Side-chain changes in a minibinder against a Bacteroidota protein

The target is a thiamine-binding protein domain-containing protein from Bacteroidota.

Target sequence: MVLHVQAYYILRFQVNLRIKMNISAQIQFIPLHATEPMAQVDTAIELIENSGLTYEVGPFGTSVEGPKIQVQSLIDQLLSLNTCEEFLLNVQYHIGENRLSNEEKVAKFR

Starting binder sequence: GLSIEEQEELLDRLFRQVIRARANLYRNYRAYLQANASFIDGRASPQDVAEAFRRYDRATKAFVQAFDRYERAFLRYPARQ

A model of the two together, with the target as the first chain:
Amino acid sequence: MVLHVQAYYILRFQVNLRIKMNISAQIQFIPLHATEPMAQVDTAIELIENSGLTYEVGPFGTSVEGPKIQVQSLIDQLLSLNTCEEFLLNVQYHIGENRLSNEEKVAKFR
Amino acid sequence: GLSIEEQEELLDRLFRQVIRARANLYRNYRAYLQANASFIDGRASPQDVAEAFRRYDRATKAFVQAFDRYERAFLRYPARQ
């Protein structure tokens, strides 16, 4: 027997974690003391490209956009990179119910 | 309208569909994490990771869609104990 009131609230919470809000992140991966720092940057960018999130590679980092859980999963993958012994990872998040999408933020300039 | 028994059968069926979609979502999430690990180790291509992510994304959407169907039935037929 299914107690649907309890099941509904548990499932609603789980769904909300997945899709309630898209967020934006600007990601900058900065290898320290690497022999080939641009190769390490390329690896980080490939992980972002492979994430399937909406992204744009820029000259000072890569922007991404998507559900919070999926953006967080990508950041976890970047933090787990073992091809670079030491690096800085700058992440700027844009979070909010009324957040403009990355595309909306720049549309008037394109 | 549906009888009480028919409402309960509908809710039970839609609930089972949500649970199956959630199980599939978890399977595809783990497969995506494994694909990333394999890529980092040089044992998978970028295309392998992209494929795994697409499956994970589809599974996420399917879970949400199954929940939306369950939610609509739950709100329409609120058998509140």

Every structure and outcome described here comes from computational prediction, and none has been measured in an assay.

The first mutant carries V64E, in the binder's second helix, and its predicted binding is unchanged. Valine rests against target V15 and I19, whereas glutamate finds no lasting partner. Other contacts rearrange, with binder Y29 and Y32 reaching target I69, which may offset the loss of a small hydrophobic contact. The starting design is retained.

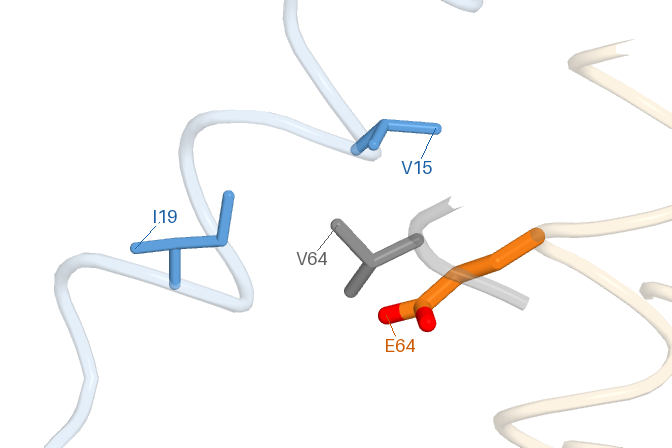
Binder V64E beside target V15 and I19, with the old side chain in gray, the new one in orange and the target's residues in blue. Here and below, any dashes link polar atoms that lie close in one sampled model; the description keeps to bonds found in a majority of the models.

Y70I, also in the second helix, is predicted to be damaging. The tyrosine lies against target H4, Y8 and L11 and hydrogen bonds to both the side chain and the backbone of H4. With isoleucine, the binder can no longer be placed reliably on the target. A shorter, branched side chain probably cannot replace the broad ring and its hydroxyl, and tyrosine stays.

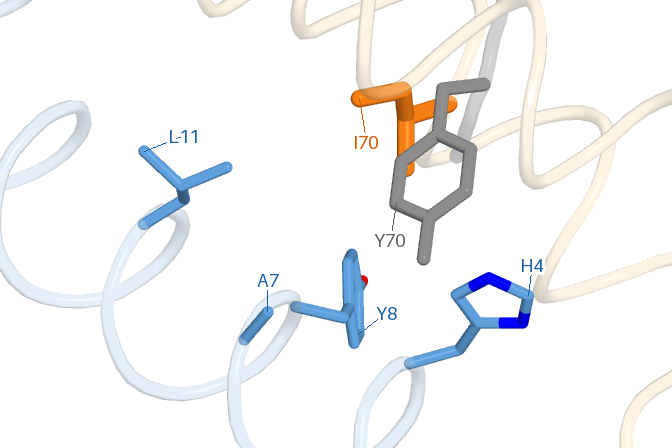
Binder Y70I with target H4, A7, Y8 and L11.

In the first helix, Y26L is predicted to be tolerated. The tyrosine only grazes target R18, and leucine makes no persistent contact, so there seems to be little to lose at this position. The mutation is not carried forward.

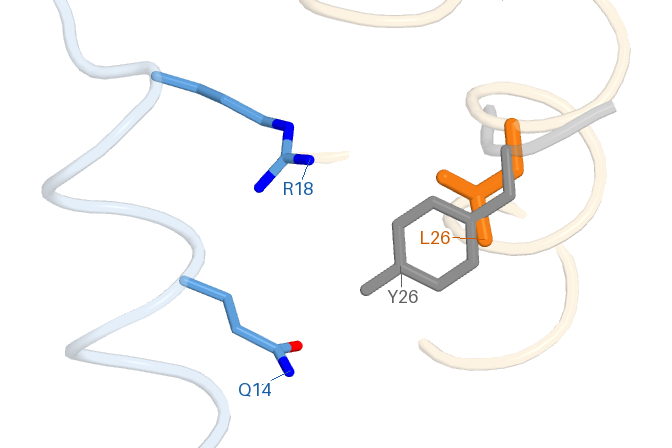
Binder Y26L with target Q14 and R18.

N36S, further along the first helix, leaves predicted binding unchanged and is set aside. Asparagine sits against target Q77, which the shorter serine hardly reaches. The salt bridge between binder E71 and target R12 also disappears in this model, suggesting that neither contact is essential.

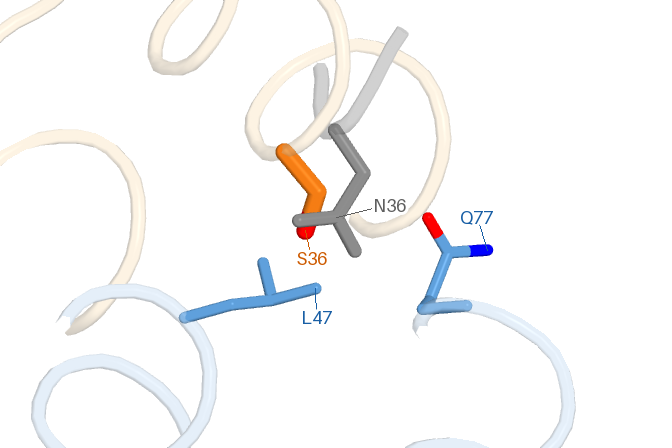
Binder N36S with target L47 and Q77.

The double mutant N36W and D57T performs about as well as the starting design in silico. Tryptophan spreads over target Q77 and S80, while threonine gives up the aspartate's marginal contact with target Q70. Binder position 36 appears to have room for both small and large side chains, although the two mutations could be masking each other here. Neither is kept.

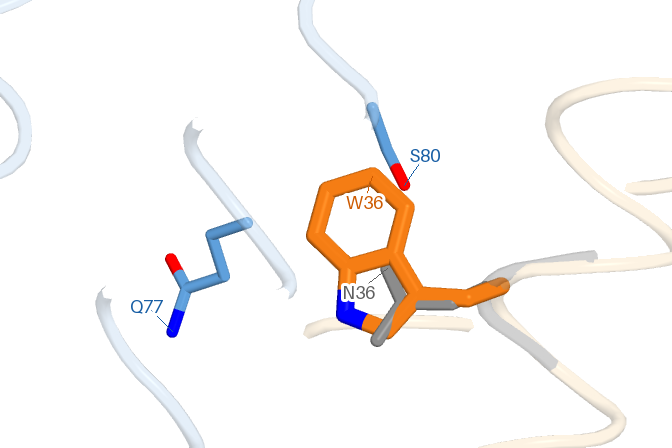
Binder N36W with target Q77 and S80, the old binder superimposed on the new pose.

E71V, in the second helix, gives a poorer predicted binder and is dropped. Glutamate lies against target Y8, hydrogen bonds to it and forms a salt bridge with target R12. Valine can make neither polar interaction, and the mutant has no dependable bound model. Since N36S loses the salt bridge without penalty, the interaction with target Y8 may be the more important part of the glutamate's role.

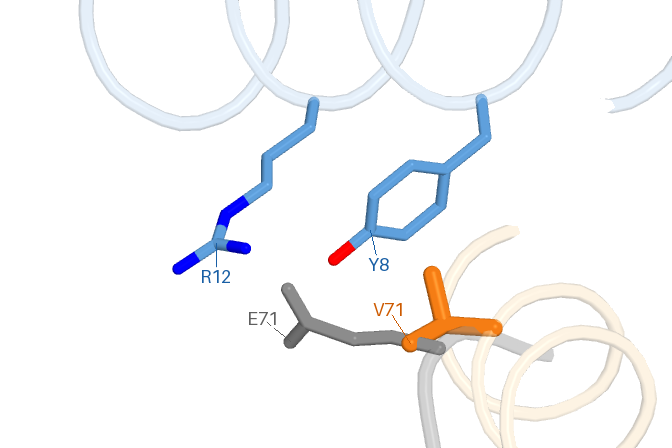
Binder E71V with target Y8 and R12.

Predicted binding is unchanged by F53Y in the second helix. Phenylalanine covers target S51, G52 and L53, while tyrosine settles against target Q70 instead. One aromatic contact apparently substitutes for another, and the starting design remains the best so far.

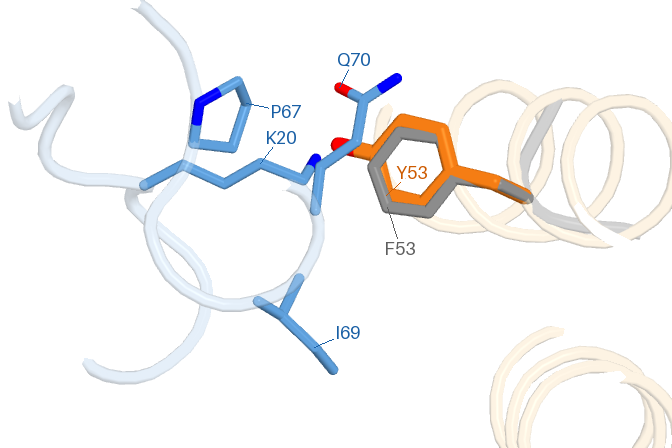
Binder F53Y with target K20, P67, I69 and Q70, the old binder superimposed on the new pose.

The mutant combining P46Q and F63Y, both in the second helix, outperforms the starting design in silico. Proline only brushes target N50, whereas glutamine rests against it and forms a hydrogen bond. At binder position 63, phenylalanine contacts target Q14, V15 and R18; tyrosine lies on V15 and I19 and hydrogen bonds to Q14. Nearby, binder V64 and D68 engage target K20, while binder E71 loses its salt bridge to target R12. Each mutation offers a polar partner to a target amide, which plausibly helps, but their contributions cannot be separated. Both are carried forward in the new best design so far.

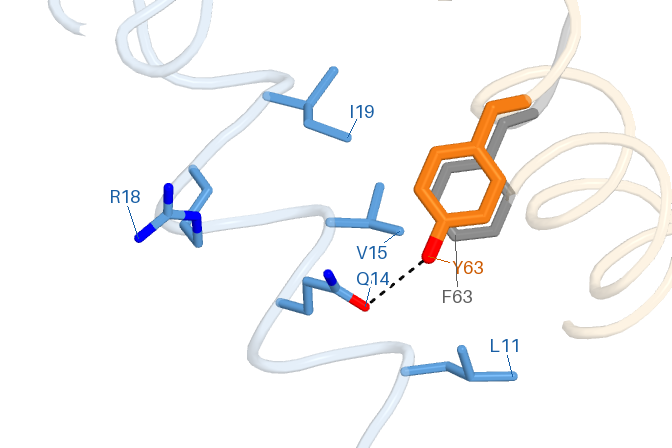
Binder F63Y with target L11, Q14, V15, R18 and I19.

With F53E and D68S added together, predicted binding is reduced. In the best design so far, binder F53 lies across target S51, G52, L53 and Q70, and binder D68 forms a salt bridge with target K20. Neither replacement keeps a stable contact. The binder shifts, and its N36, I40 and Y56 lose interactions as well. Removal of the ring, the charge pair or both could be responsible, and the two mutations are discarded.

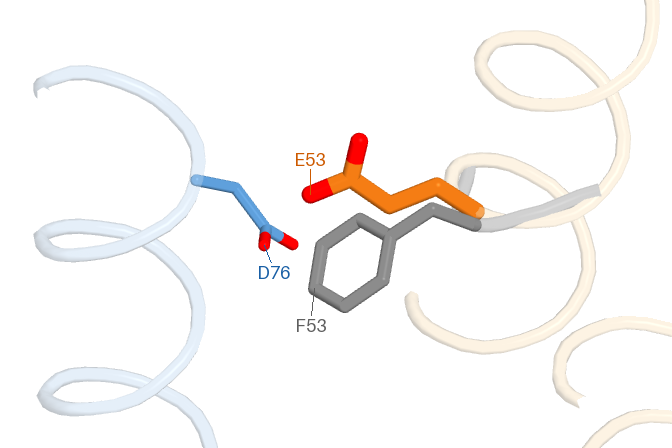
Binder F53E with target D76, the old binder superimposed on the new pose.

F15R, in the first helix, underperforms the best design so far in silico. Phenylalanine fits among target V2, H4, A7 and L11, but arginine retains only V2, and binder Y70 also stops resting against target H4. This largely nonpolar patch probably suits a hydrophobic ring better than a flexible, charged chain. Phenylalanine stays.

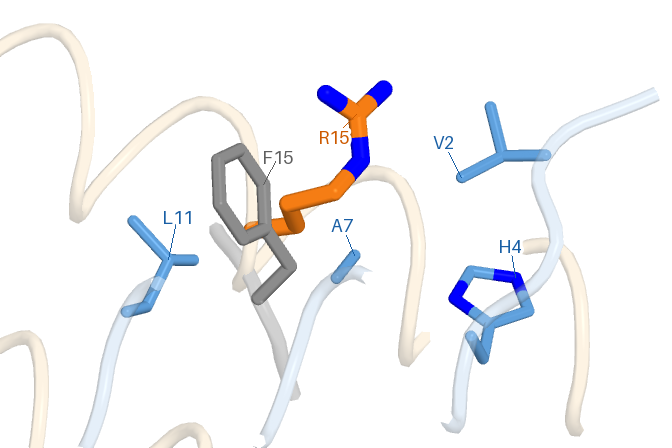
Binder F15R with target V2, H4, A7 and L11.

F74T, near the end of the second helix, is predicted to be severely damaging and is rejected. The phenylalanine nestles against target H4, V5 and Y8, and with threonine no convincing complex emerges. The small, polar side chain presumably cannot span the surface that the ring covers.

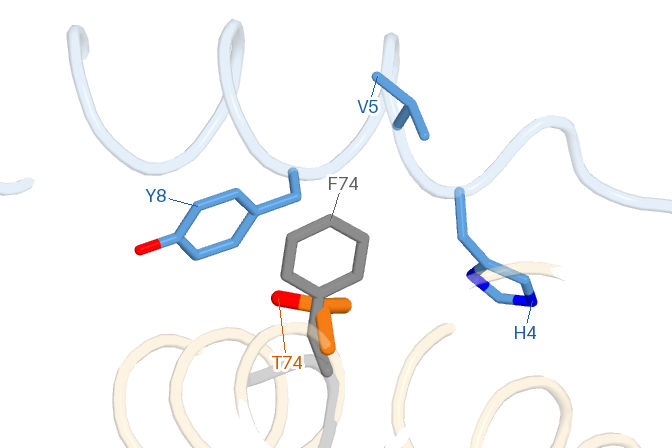
Binder F74T with target H4, V5 and Y8.

Q46M is predicted to be tolerated. Methionine gives up the glutamine's hydrogen bond and close contact with target N50 and leans on target E46 instead. That hydrogen bond therefore seems replaceable, which cautions against crediting it with the earlier gain from P46Q and F63Y. The binder keeps Q46.

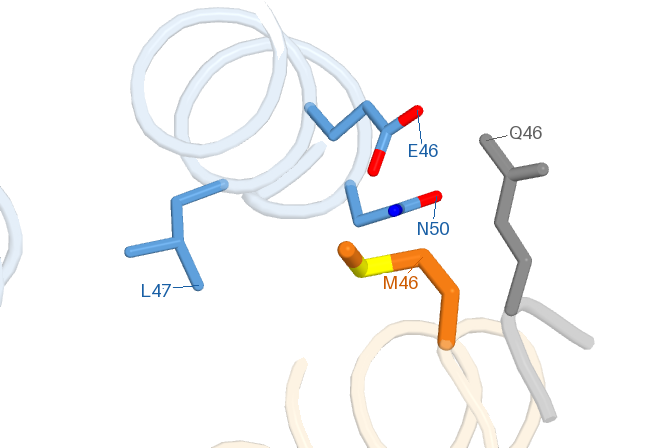
Binder Q46M with target E46, L47 and N50.

The F74Q mutant is a much poorer predicted binder than the best design so far. Glutamine is longer than threonine, yet it too leaves the binder without a reliable placement once the ring against target H4, V5 and Y8 is gone. Together the two mutants suggest a need for hydrophobic bulk, perhaps specifically an aromatic face. Binder F74 is retained.

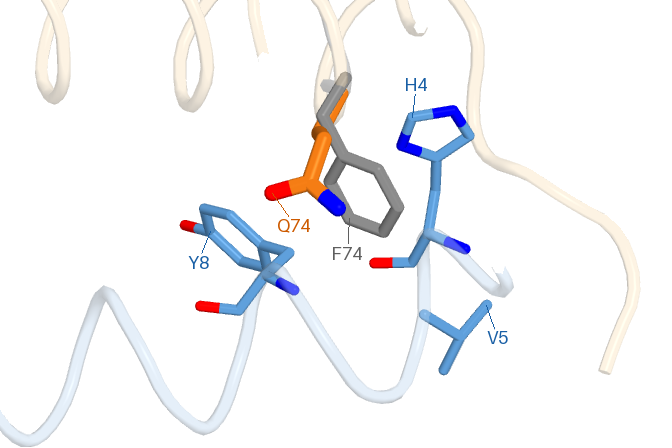
Binder F74Q with target H4, V5 and Y8.

Pairing L33Q with F53Y leaves predicted binding about the same. In the first helix, leucine's contact with target Q77 dwindles to a light touch with glutamine. The new tyrosine stays on target S51, G52 and Q70 and adds hydrogen bonds to Q70 and the S51 backbone. Extra hydrogen bonds need not help, since polar groups must shed water to form them, and F53Y alone was also neutral. Neither mutation is adopted.

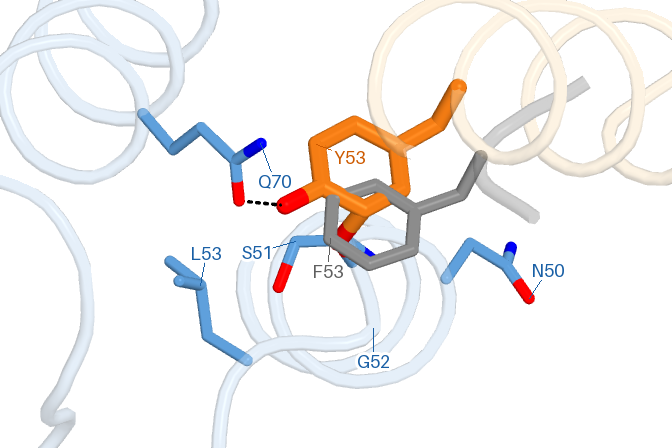
Binder F53Y with target N50, S51, G52, L53 and Q70.

At the binder's C terminus, Q81K is predicted to be tolerated. Lysine lies against target V5, which glutamine scarcely meets. A contact made from a terminal loop may be too mobile to contribute much, and the mutation is not kept.

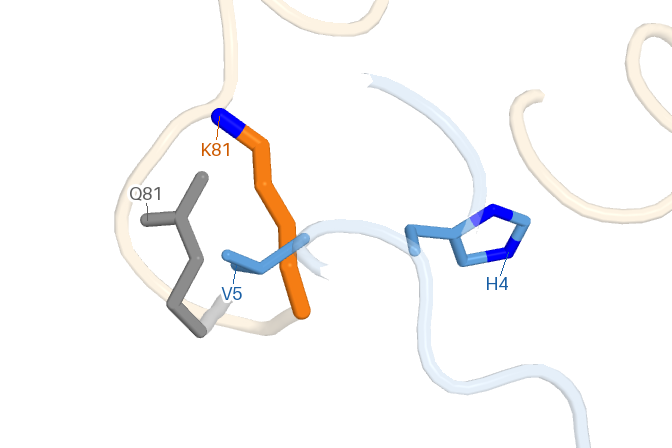
Binder Q81K with target H4 and V5.

The mutant with D12V and L25F, both in the first helix, matches the best design so far in silico. Valine loses the aspartate's hydrogen bond to target H4, while phenylalanine turns leucine's slight touch on target I19 into fuller contact with I19 and I69. Binder Y29 and Y32 gain interactions, but binder L11 and F15 lose their hold on target H4. Gains in one region may balance losses in the other, and the pair is set aside.

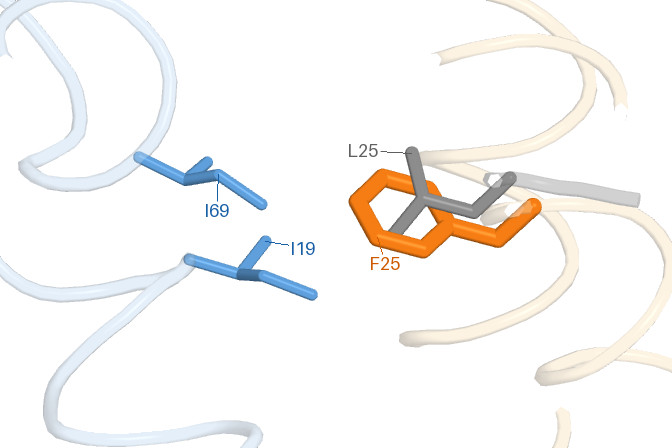
Binder L25F with target I19 and I69.

Predicted binding is sharply reduced by Y70E. The mutation removes the ring that lies against target H4, Y8 and L11 and hydrogen bonds to H4, and no trustworthy bound arrangement remains. Isoleucine offered hydrophobicity and glutamate offers polarity, but neither replaces tyrosine, which suggests that this site favors its combination of a flat ring and a hydroxyl. A charge beside target L11 may carry a further cost. Binder Y70 stays.

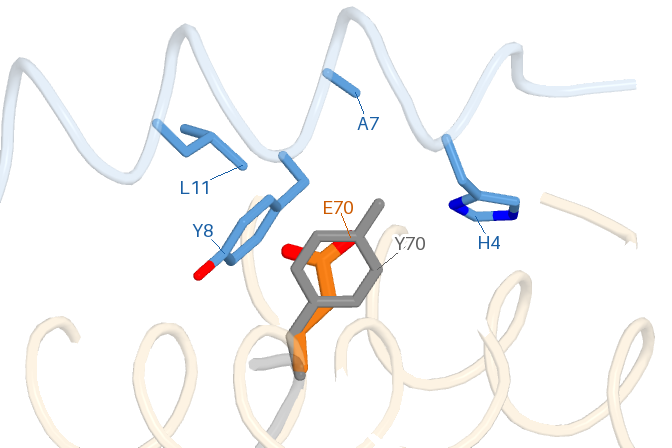
Binder Y70E with target H4, A7, Y8 and L11.

Y29E, in the first helix, is predicted to be advantageous. Tyrosine rests on target S73, whereas glutamate forms a salt bridge with target R18, and binder Y32 takes over the contact with S73. The likely benefit is a new charge pair gained while the old surface stays covered. Unlike the glutamates placed at binder positions 53 and 64, this one finds a positive partner. Y29E joins P46Q and F63Y in the best design so far.

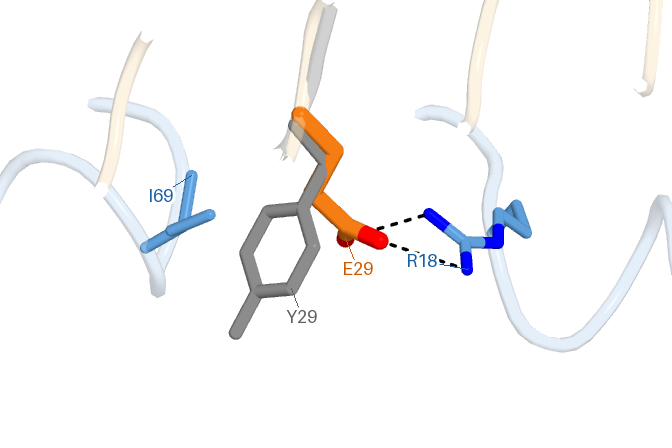
Binder Y29E with target R18 and I69, the old binder superimposed on the new pose.

Y77W, in the loop after the second helix, yields a better predicted binder and is kept. Tyrosine has no consistent contact with the target, but tryptophan reaches target H4. Its larger ring system probably extends the cluster that binder F15, Y70 and F74 already form around that histidine.

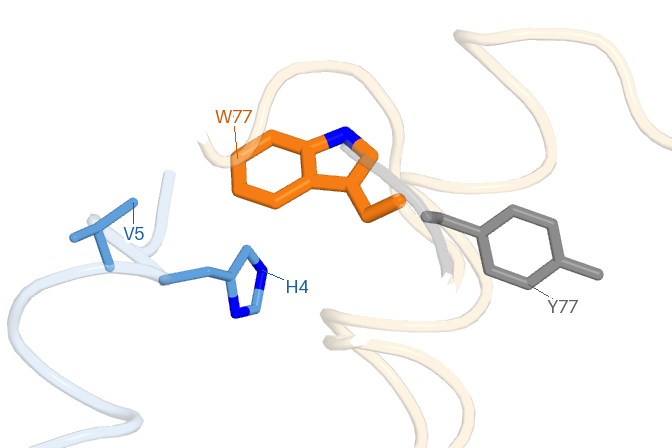
Binder Y77W with target H4 and V5.

The best design overall carries Y29E, P46Q, F63Y and Y77W. It far outperforms the starting design in silico, and its interface is predicted with confidence.

Final binder sequence: GLSIEEQEELLDRLFRQVIRARANLYRNERAYLQANASFIDGRASQQDVAEAFRRYDRATKAYVQAFDRYERAFLRWPARQ

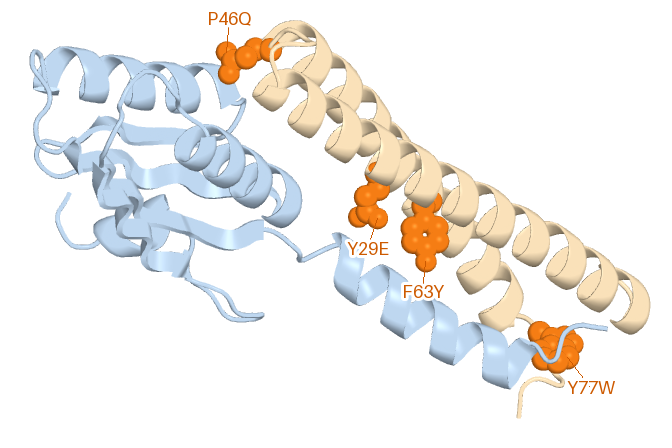
The whole final complex, with the target in pale blue, the binder in pale orange and the side chains that differ from the start as orange spheres.

The predictions favor, above all, aromatic side chains against the target's N-terminal helix, around H4, V5, A7, Y8 and L11. Binder F15 and F74 supply hydrophobic rings, Y70 supplies a ring with a hydrogen bond to target H4, and tryptophan at binder position 77 adds to the cover. Beside this cluster, glutamate is preferred to valine at binder position 71, where it meets target Y8 and R12.

Further along the interface, the predictions favor an acidic side chain at binder position 29 to pair with target R18. Binder Q46 and Y63 are favored as a pair, although methionine serves equally at position 46, and their hydrogen bonds to target N50 and Q14 do not persist in the final model. Binder position 53 accepts either phenylalanine or tyrosine, and positions 26, 36, 64 and 81 tolerate the replacements tried without benefiting from them.

The changes to avoid, according to these predictions, are those that replace the rings at binder positions 15, 70 and 74 with smaller, polar or charged side chains, remove the polar contacts of binder E71, or take away the ring of binder F53 together with the charge of D68. A new charge is most promising where the target offers an opposite one and the aromatic cluster stays intact.